Shaping a nanobody against L-rhamnose mutarotase

A tryptophan set in a strand is the landmark of this site on L-rhamnose mutarotase from Paenibacillaceae, a surface assembled from strands, helices and loops. The binder is a nanobody of 113 residues. All structures and outcomes here are computed, so experiments might tell a different story.

Target sequence: MAALKPDRAEEYERLHAEQPAEIAAQLRDKGFVHLDIYRSGLTLIMAWDVDPDREIEGRIVREEAEREWELRTGDCFAESWKEIPLIYKLDDHIHKAAELEVEEWGGVRED

Starting nanobody: QVQLQESGGGLVQAGGSLRLSCAASGNIFIGFKSGWYRQAPGKEREFVAAITSRGKTNYADSVKGRFTISRDNAKNTVYLQMNSLKPEDTAVYYCASFIFFYWGQGTQVTVSS

Computed backbone of the complex, before any changes:
């Protein structure tokens, strides 16, 4: 979770709408399966997963584009990212659902 | 879940040394490039040093030969050793991680003449 400066919230969205391909490539190369940022007022929530087996090494990276991206997005924060608790994941529960008989789950559904 | 915590700032005389630390919670910090930026009063924030997950380093010209960035993967911590400090090194120093677009709160370094 992070907080935006009031006068920077639209700039933060604009920066991400126009994100340079080089920055997106860096995230992909680090093995991100997805990375989503949600905004409600001045509050940001980020959700992501990384698969280490997808990491790519040795790609030439323009360090100036990376630094510019970090500086511009970093300037938008009133409070930078902090951890918030995850309270539910469906996948932690799906093994119990898979143990149920199909007739219990897939009984006749009327449409 | 990652939070960056800077420490090690303070007041030092010119020619002195300081060591800054940036500790991250969780293991994700180890796999990613990390760096230090600084901002002096009335100036734009500028790059200082970076270290890749594999230990390759890069420095701003103004600090090259005086500052050394390093990492300790077992402690999930990045360090900035600052030697031969000058008054122009006075700034708030920020730790950053590229993967989370995260900036720490900063630690003040003040170098008196």
């Amino acid at each position: 979770m992070a907080a935006l400066k009031p006068d920077r919230a639209e700039e933060y969205e604009r920066l991400h709408a126009e994100q340079p391909a080089e920055i997106a490539a860096q995230l992909r190369d680090k093995g991100f399966v997805h990375l989503d940022i949600y905004r409600s007022g001045l509050t940001l929530i980020m959700a992501w997963d990384v698969d280490p087996d997808r990491e790519i090494e040795g790609r030439i990276v323009r360090e100036e584009a990376e630094r510019e991206w970090e500086l511009r997005t970093g300037d938008c924060f009133a409070e930078s990212w902090k951890e918030i608790p995850l309270i539910y994941k469906l996948d932690d529960h799906i093994h119990k659902a898979a143990e149920l008989e199909v007739e219990e789950w897939g009984g006749v559904r009327e449409d | 879940q990652v939070q960056l915590q800077e420490s090690g700032g303070g007041l030092v005389q010119a020619g002195g040394s300081l060591r800054l630390s940036c500790a991250a919670s969780g293991n994700i910090f180890i796999g990613f490039k990390s760096g230090w930026y600084r901002q002096a009063p009335g100036k734009e924030r500028e790059f200082v040093a970076a270290i890749t997950s594999r230990g390759k380093t890069n420095y701003a010209d103004s600090v090259k030969g005086r500052f050394t960035i390093s990492r300790d993967n077992a402690k999930n911590t990045v360090y900035l050793q600052m030697n031969s400090l000058k008054p122009e090194d006075t700034a708030v120093y920020y730790c950053a991680s590229f993967i989370f677009f995260y900036w720490g709160q900063g630690t003040q370094v003040t170098v008196s003449s």

Residues are numbered sequentially along each chain, without an antibody numbering scheme. Each trial mutates the parent, meaning the best design so far, and is judged against it. The starting nanobody has no reliably predicted binding position.

1. With K33->D in CDR1 and I99->P and F101->P in CDR3, predicted affinity is higher. The nanobody now settles into a defined position. Its D33 forms a salt bridge with target R59, though it also lies against the like-charged E66. Binder P99 rests on target L27 and F32 and makes a backbone hydrogen bond to W69, while binder P101 meets target E70. The prolines may stiffen CDR3 in a useful shape, but the credit cannot be divided. All three mutations are kept.

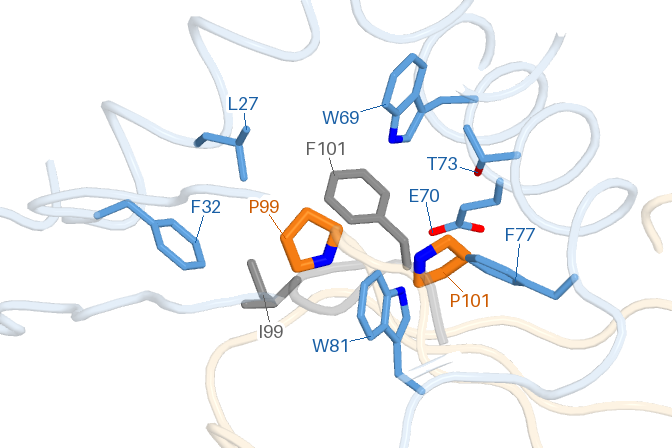
F101->P and I99->P near target L27, F32, W69 and E70, with old side chains gray, new ones orange and target residues blue. These views use one predicted model apiece and draw its polar contacts as dashes; some don't hold up in repeat predictions, and the text doesn't count them.

2. The combination of G31->I in CDR1 with T52->S and R54->K in CDR2 is predicted to be harmful. In the parent, the backbone of G31 hydrogen-bonds to target K30, T52 lies against target V61, and R54 grazes target G58. The mutant cannot be placed with confidence, so its contacts offer no explanation. The parent stays.

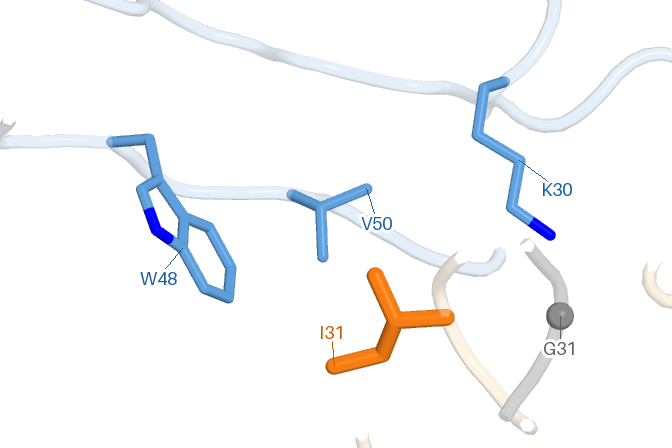
G31->I beside target K30, W48 and V50.

3. F98->I in CDR3 comes out behind in the prediction. The phenylalanine spans the target's helical residues I23, Q26, E66 and E70, with a backbone hydrogen bond to E70. Isoleucine keeps only the packing on the glutamates, and binder F100 loses hold of target W81. A new salt bridge from binder D33 to target K30 does not make up the difference. The shorter, branched side chain probably cannot cover the surface that the ring does, and F98 is retained.

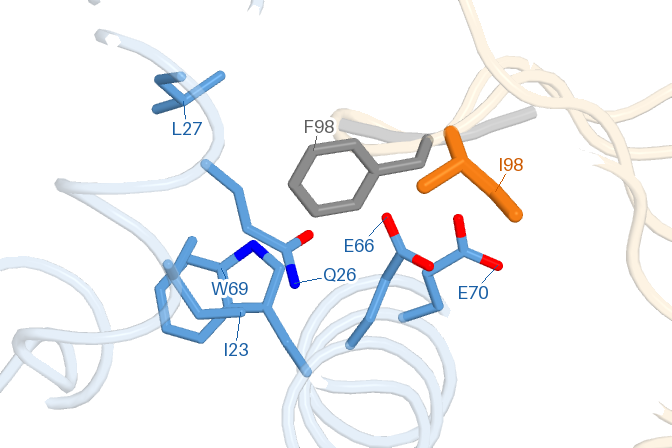
F98->I among target I23, Q26, E66 and E70.

4. Predicted affinity is lower when G31->I and F32->L in CDR1 accompany R54->K in CDR2. The parent's F32 packs against the target's own F32, next to the backbone bond from binder G31 to target K30, while binder R54 contributes little contact. No dependable binding position emerges for the mutant, leaving the cause open. The set is dropped.

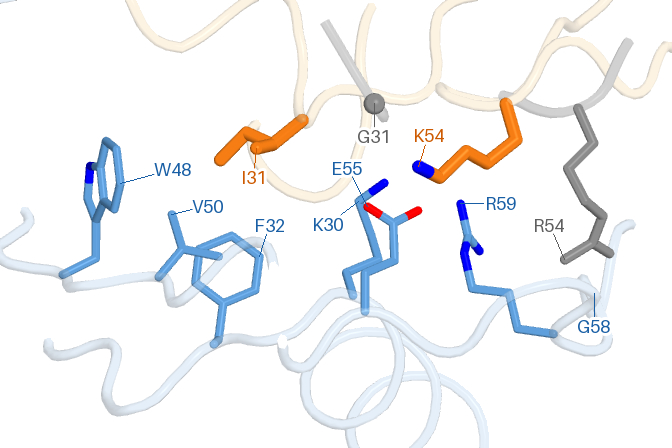
G31->I and R54->K with target K30, F32, E55 and G58.

5. Joining G31->I and R54->K with F100->V in CDR3 is predicted to be helpful. Binder I31 preserves the backbone bond to target K30, and binder K54 just brushes target E55. At position 100, phenylalanine reached target F32, L35, M46, W48 and W81; valine keeps F32, M46 and W48 but gives up the rest, including a backbone bond to W81. Binder P101 now packs on that tryptophan, and binder P99 gains target K30, although hydrogen bonds to target E70 are lost. A smaller residue may let CDR3 sit better on this hydrophobic patch, but valine is not tested alone. All three mutations carry forward.

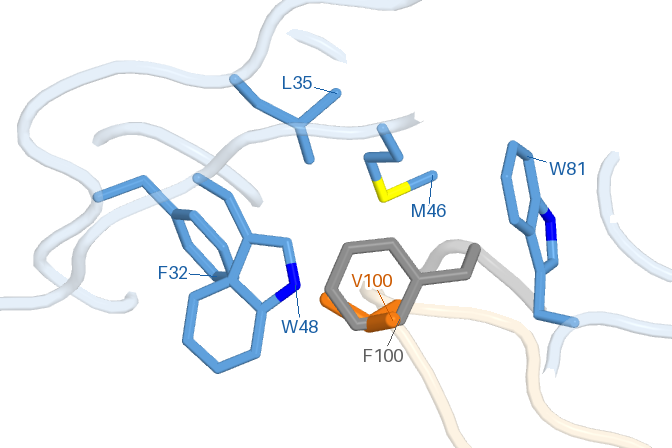
F100->V against target F32, L35, M46, W48 and W81.

6. S53->P in CDR2, with V100->I and Y102->W in CDR3, comes out far behind in the prediction. The parent's S53 hydrogen-bonds to target K30, V100 sits on the hydrophobic patch, and Y102 lies along target W81 and K82. The mutant has no trustworthy placement. Proline removes a hydroxyl and the other changes add bulk, so any of them could be responsible. None is kept.

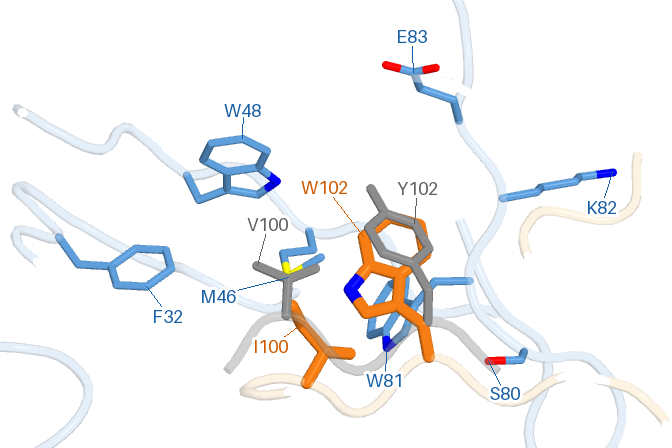
V100->I and Y102->W near target F32, M46, W48, W81 and K82.

7. On its own, T52->S in CDR2 lowers predicted affinity. Threonine and serine both make only glancing contact with target R59 and V61. Elsewhere, binder S53 gains a hydrogen bond to target R59 and binder F98 reaches target W69, while binder N58 loses its bond to target E63. These exchanges do not clearly explain the decline. The parent is unchanged.

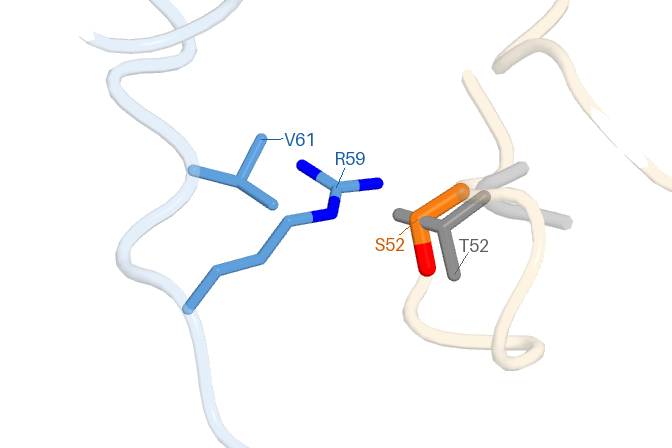
T52->S next to target R59 and V61.

8. Predicted affinity is much lower with N58->T in CDR2 plus F98->Y and V100->M in CDR3. Binder N58 hydrogen-bonds to target E63 and R67, whereas threonine scarcely reaches R67. Tyrosine at 98 retains only target E70 from the broad footprint of phenylalanine, and methionine at 100 loses target W48. Binder K54 gains a salt bridge to target E55, but with contact thinning at every mutated position, no single culprit stands out. The mutations are discarded.

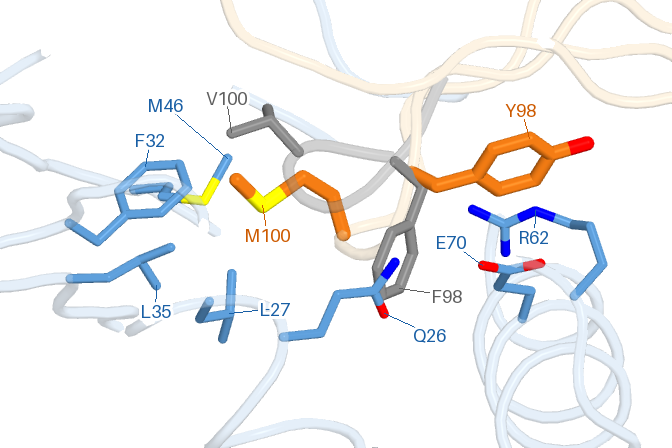
F98->Y and V100->M with target Q26, F32, M46 and E70.

9. P99->W in CDR3 is predicted to be very harmful. Proline nestles against target L27, K30 and F32; tryptophan keeps L27 but otherwise lies on I23 and Q26, which binder F98 covers in the parent. The framework's Y37 and R45 also lose their packing on target L71. The large ring seems to disturb the seating of the nanobody, and losing proline's backbone constraint may add to the cost. P99 stays.

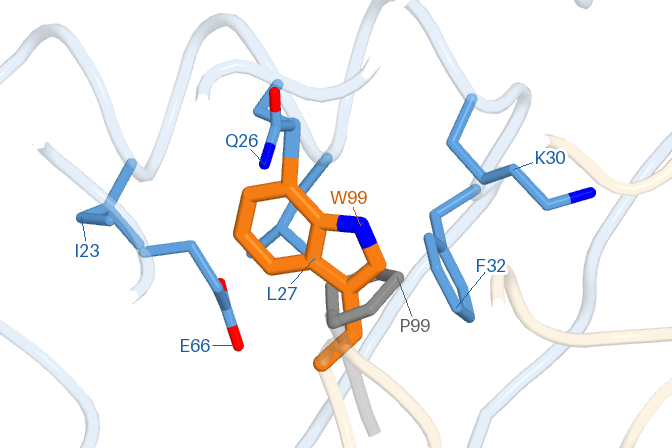
P99->W among target I23, Q26, L27, K30 and F32.

10. With N58->Q in CDR2, the design falls far behind in the prediction. Glutamine still packs on target E63 but forms neither of asparagine's hydrogen bonds to E63 and R67, and a regained bond from binder Y37 to target E70 does not compensate. Since the amide group is the same, the extra methylene probably puts it out of register in this parent. Asparagine is retained.

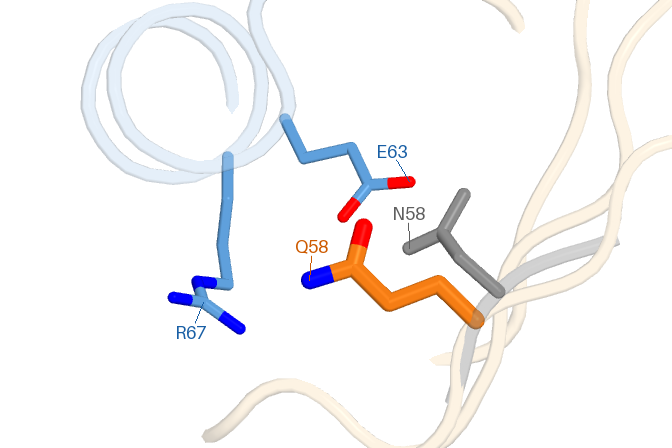
N58->Q beside target E63 and R67.

11. The CDR3 mutations S97->Y, F98->K and P101->M give much lower predicted affinity. Serine at 97 grazed target E70, and tyrosine finds no stable partner. Lysine at 98 trades the ring's packing across I23, Q26, E66 and E70 for a salt bridge to target E63. Methionine at 101 leaves target W81 and only skims E70. A charge pair seems a poor return for so much packing, though the effects are not separated. The parent stands.

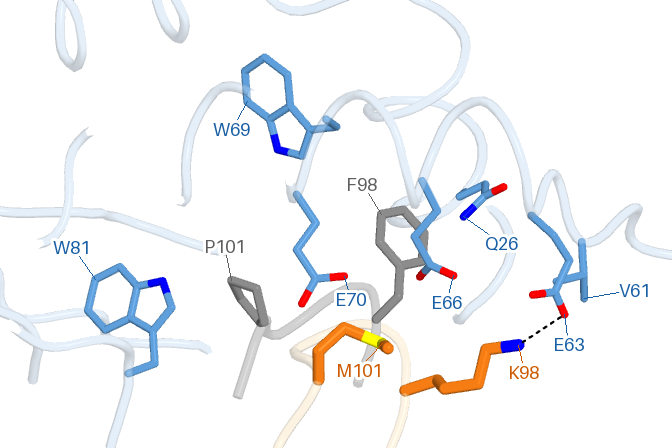
F98->K and P101->M near target Q26, E63, E66, E70 and W81.

12. Together, S53->W and N58->H in CDR2 and F98->Y in CDR3 are predicted to be very harmful. They replace the serine bonded to target K30, the asparagine bonded to E63 and R67, and the ring lying across the helices. Each replacement is larger, so crowding is plausible, but the mutant's position is too uncertain to show it. All are rejected.

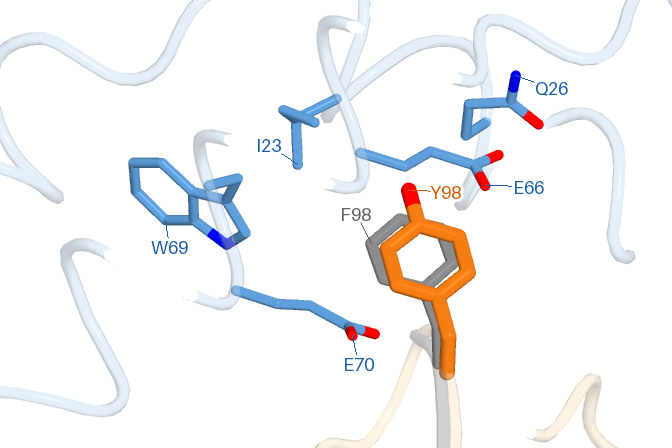
F98->Y with target I23, Q26, E66, W69 and E70.

13. I30->R and F32->L in CDR1, with T52->S in CDR2, come out ahead in the prediction. Binder I30 had no lasting contact, and arginine only brushes target P52. Leucine at 32 gives up the ring's packing on target F32 and W48 and merely grazes K30, while serine at 52, like threonine, stays in light contact with target R59 and V61. The gains appear in neighbors: binder I28 now packs on target W48, and binder I31 on target F32 and V50. CDR1 seems to rearrange to present these isoleucines. All three mutations are kept, including the serine that was unfavorable alone in trial 7.

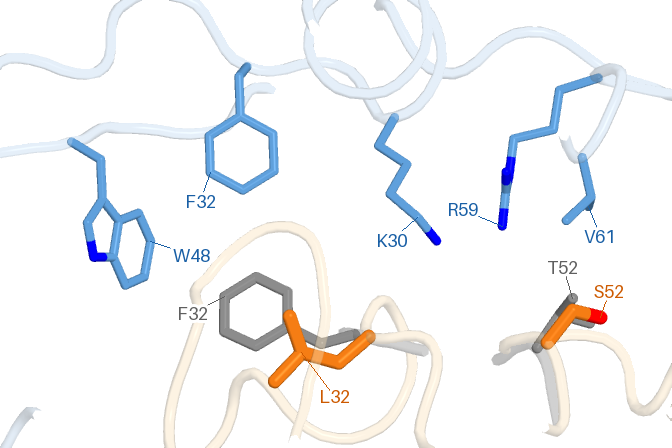
F32->L and T52->S near target K30, F32, W48, R59 and V61.

14. Predicted affinity is lower with A96->R in CDR3. Alanine hardly reaches target E70, whereas arginine forms salt bridges with E66 and E70. However, the nanobody shifts: its I31 comes off target F32, and its D33 moves from target E66 toward another like charge, E55. Making room for the long side chain probably costs more than the charge pairs return. Alanine stays.

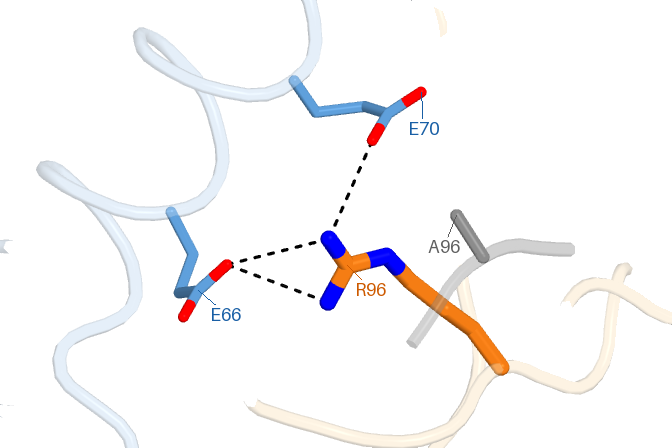
A96->R facing target E66 and E70.

15. D33->S in CDR1 lands far behind in the prediction. The aspartate forms salt bridges with target K30 and R59, despite sitting against E66. With neutral serine, the nanobody no longer has a credible binding position. This single change suggests that the negative charge helps anchor CDR1, outweighing repulsion from the glutamate. D33 is retained.

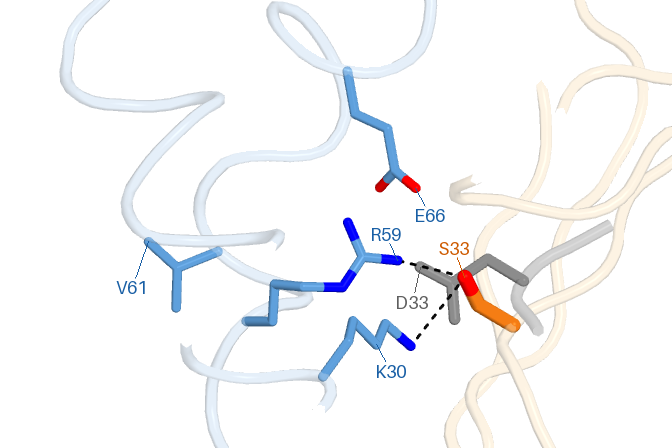
D33->S among target K30, R59, V61 and E66.

16. K56->T in CDR2 is predicted to be helpful. Lysine's salt bridge to target E63 gives way to a faint threonine contact, but the rest of the loop engages: binder S52 packs on target V61, S53 hydrogen-bonds to R59, and K54 forms a salt bridge with E57. Binder D33 loses its bridge to target R59, and binder N58 its hydrogen bond to E63. Releasing the lysine may let CDR2 settle more favorably along the target's loop. This mutant becomes the parent.

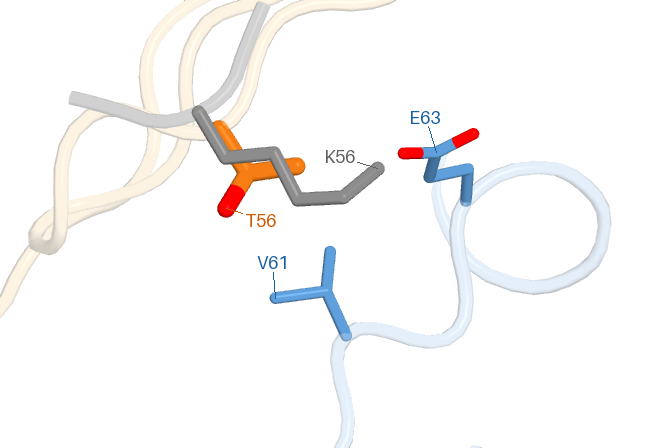
T56 replacing K56 near target V61 and E63.

17. With K54->H and T57->V in CDR2 and A96->N in CDR3, predicted affinity is much lower. Histidine exchanges lysine's salt bridge to target E57 and packing on R59 for a hydrogen bond to E55. Valine at 57 loses threonine's faint contact with target E63, while asparagine at 96 turns a glancing contact with target E70 into a hydrogen bond. The lost bridge may matter, but it is not isolated. The parent is kept.

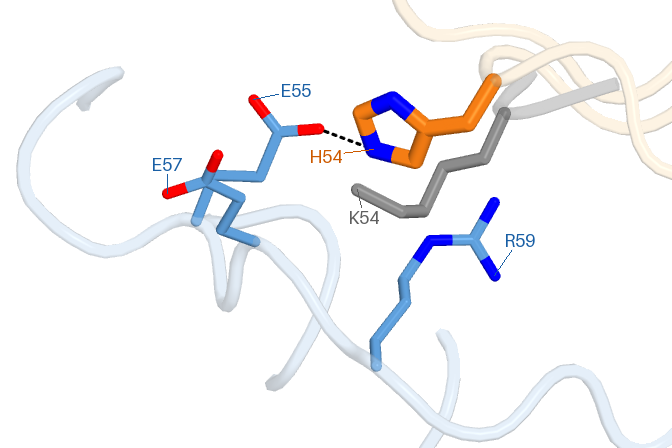
K54->H with target E55, E57 and R59.

The best design overall comes from trial 16. It is far ahead of the start in the prediction and has a confidently modelled interface.

Final nanobody: QVQLQESGGGLVQAGGSLRLSCAASGNIFRILDSGWYRQAPGKEREFVAAISSKGTTNYADSVKGRFTISRDNAKNTVYLQMNSLKPEDTAVYYCASFPVPYWGQGTQVTVSS

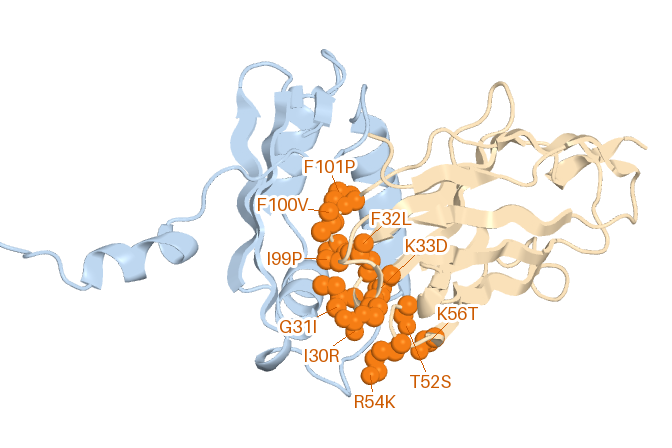
The final complex, with the target pale blue, the binder pale orange and side chains that differ from the start shown as orange spheres.

The predictions favor a hydrophobic center built on CDR3. Binder position 98 suits phenylalanine, spread across the target's helices from I23 to E70. Compact residues follow: P99 on target L27, K30 and F32, V100 on F32 and W48, and P101 on M46 and W81, with Y102 also on W81. In CDR1, binder I28 and I31 extend the cover over target W48, F32 and V50, while framework Y37, R45 and W103 pack around target E70, L71 and F77.

Around this center, the predictions favor aspartate at binder 33 opposite target K30, asparagine at 58 against E63, and threonine over lysine at 56, with binder S53 bonded to target R59 and K54 paired with E57. They argue against isoleucine at 98, tryptophan at 99, glutamine at 58, serine at 33 and arginine at 96. An added salt bridge is not expected to pay when it disturbs the packing around it.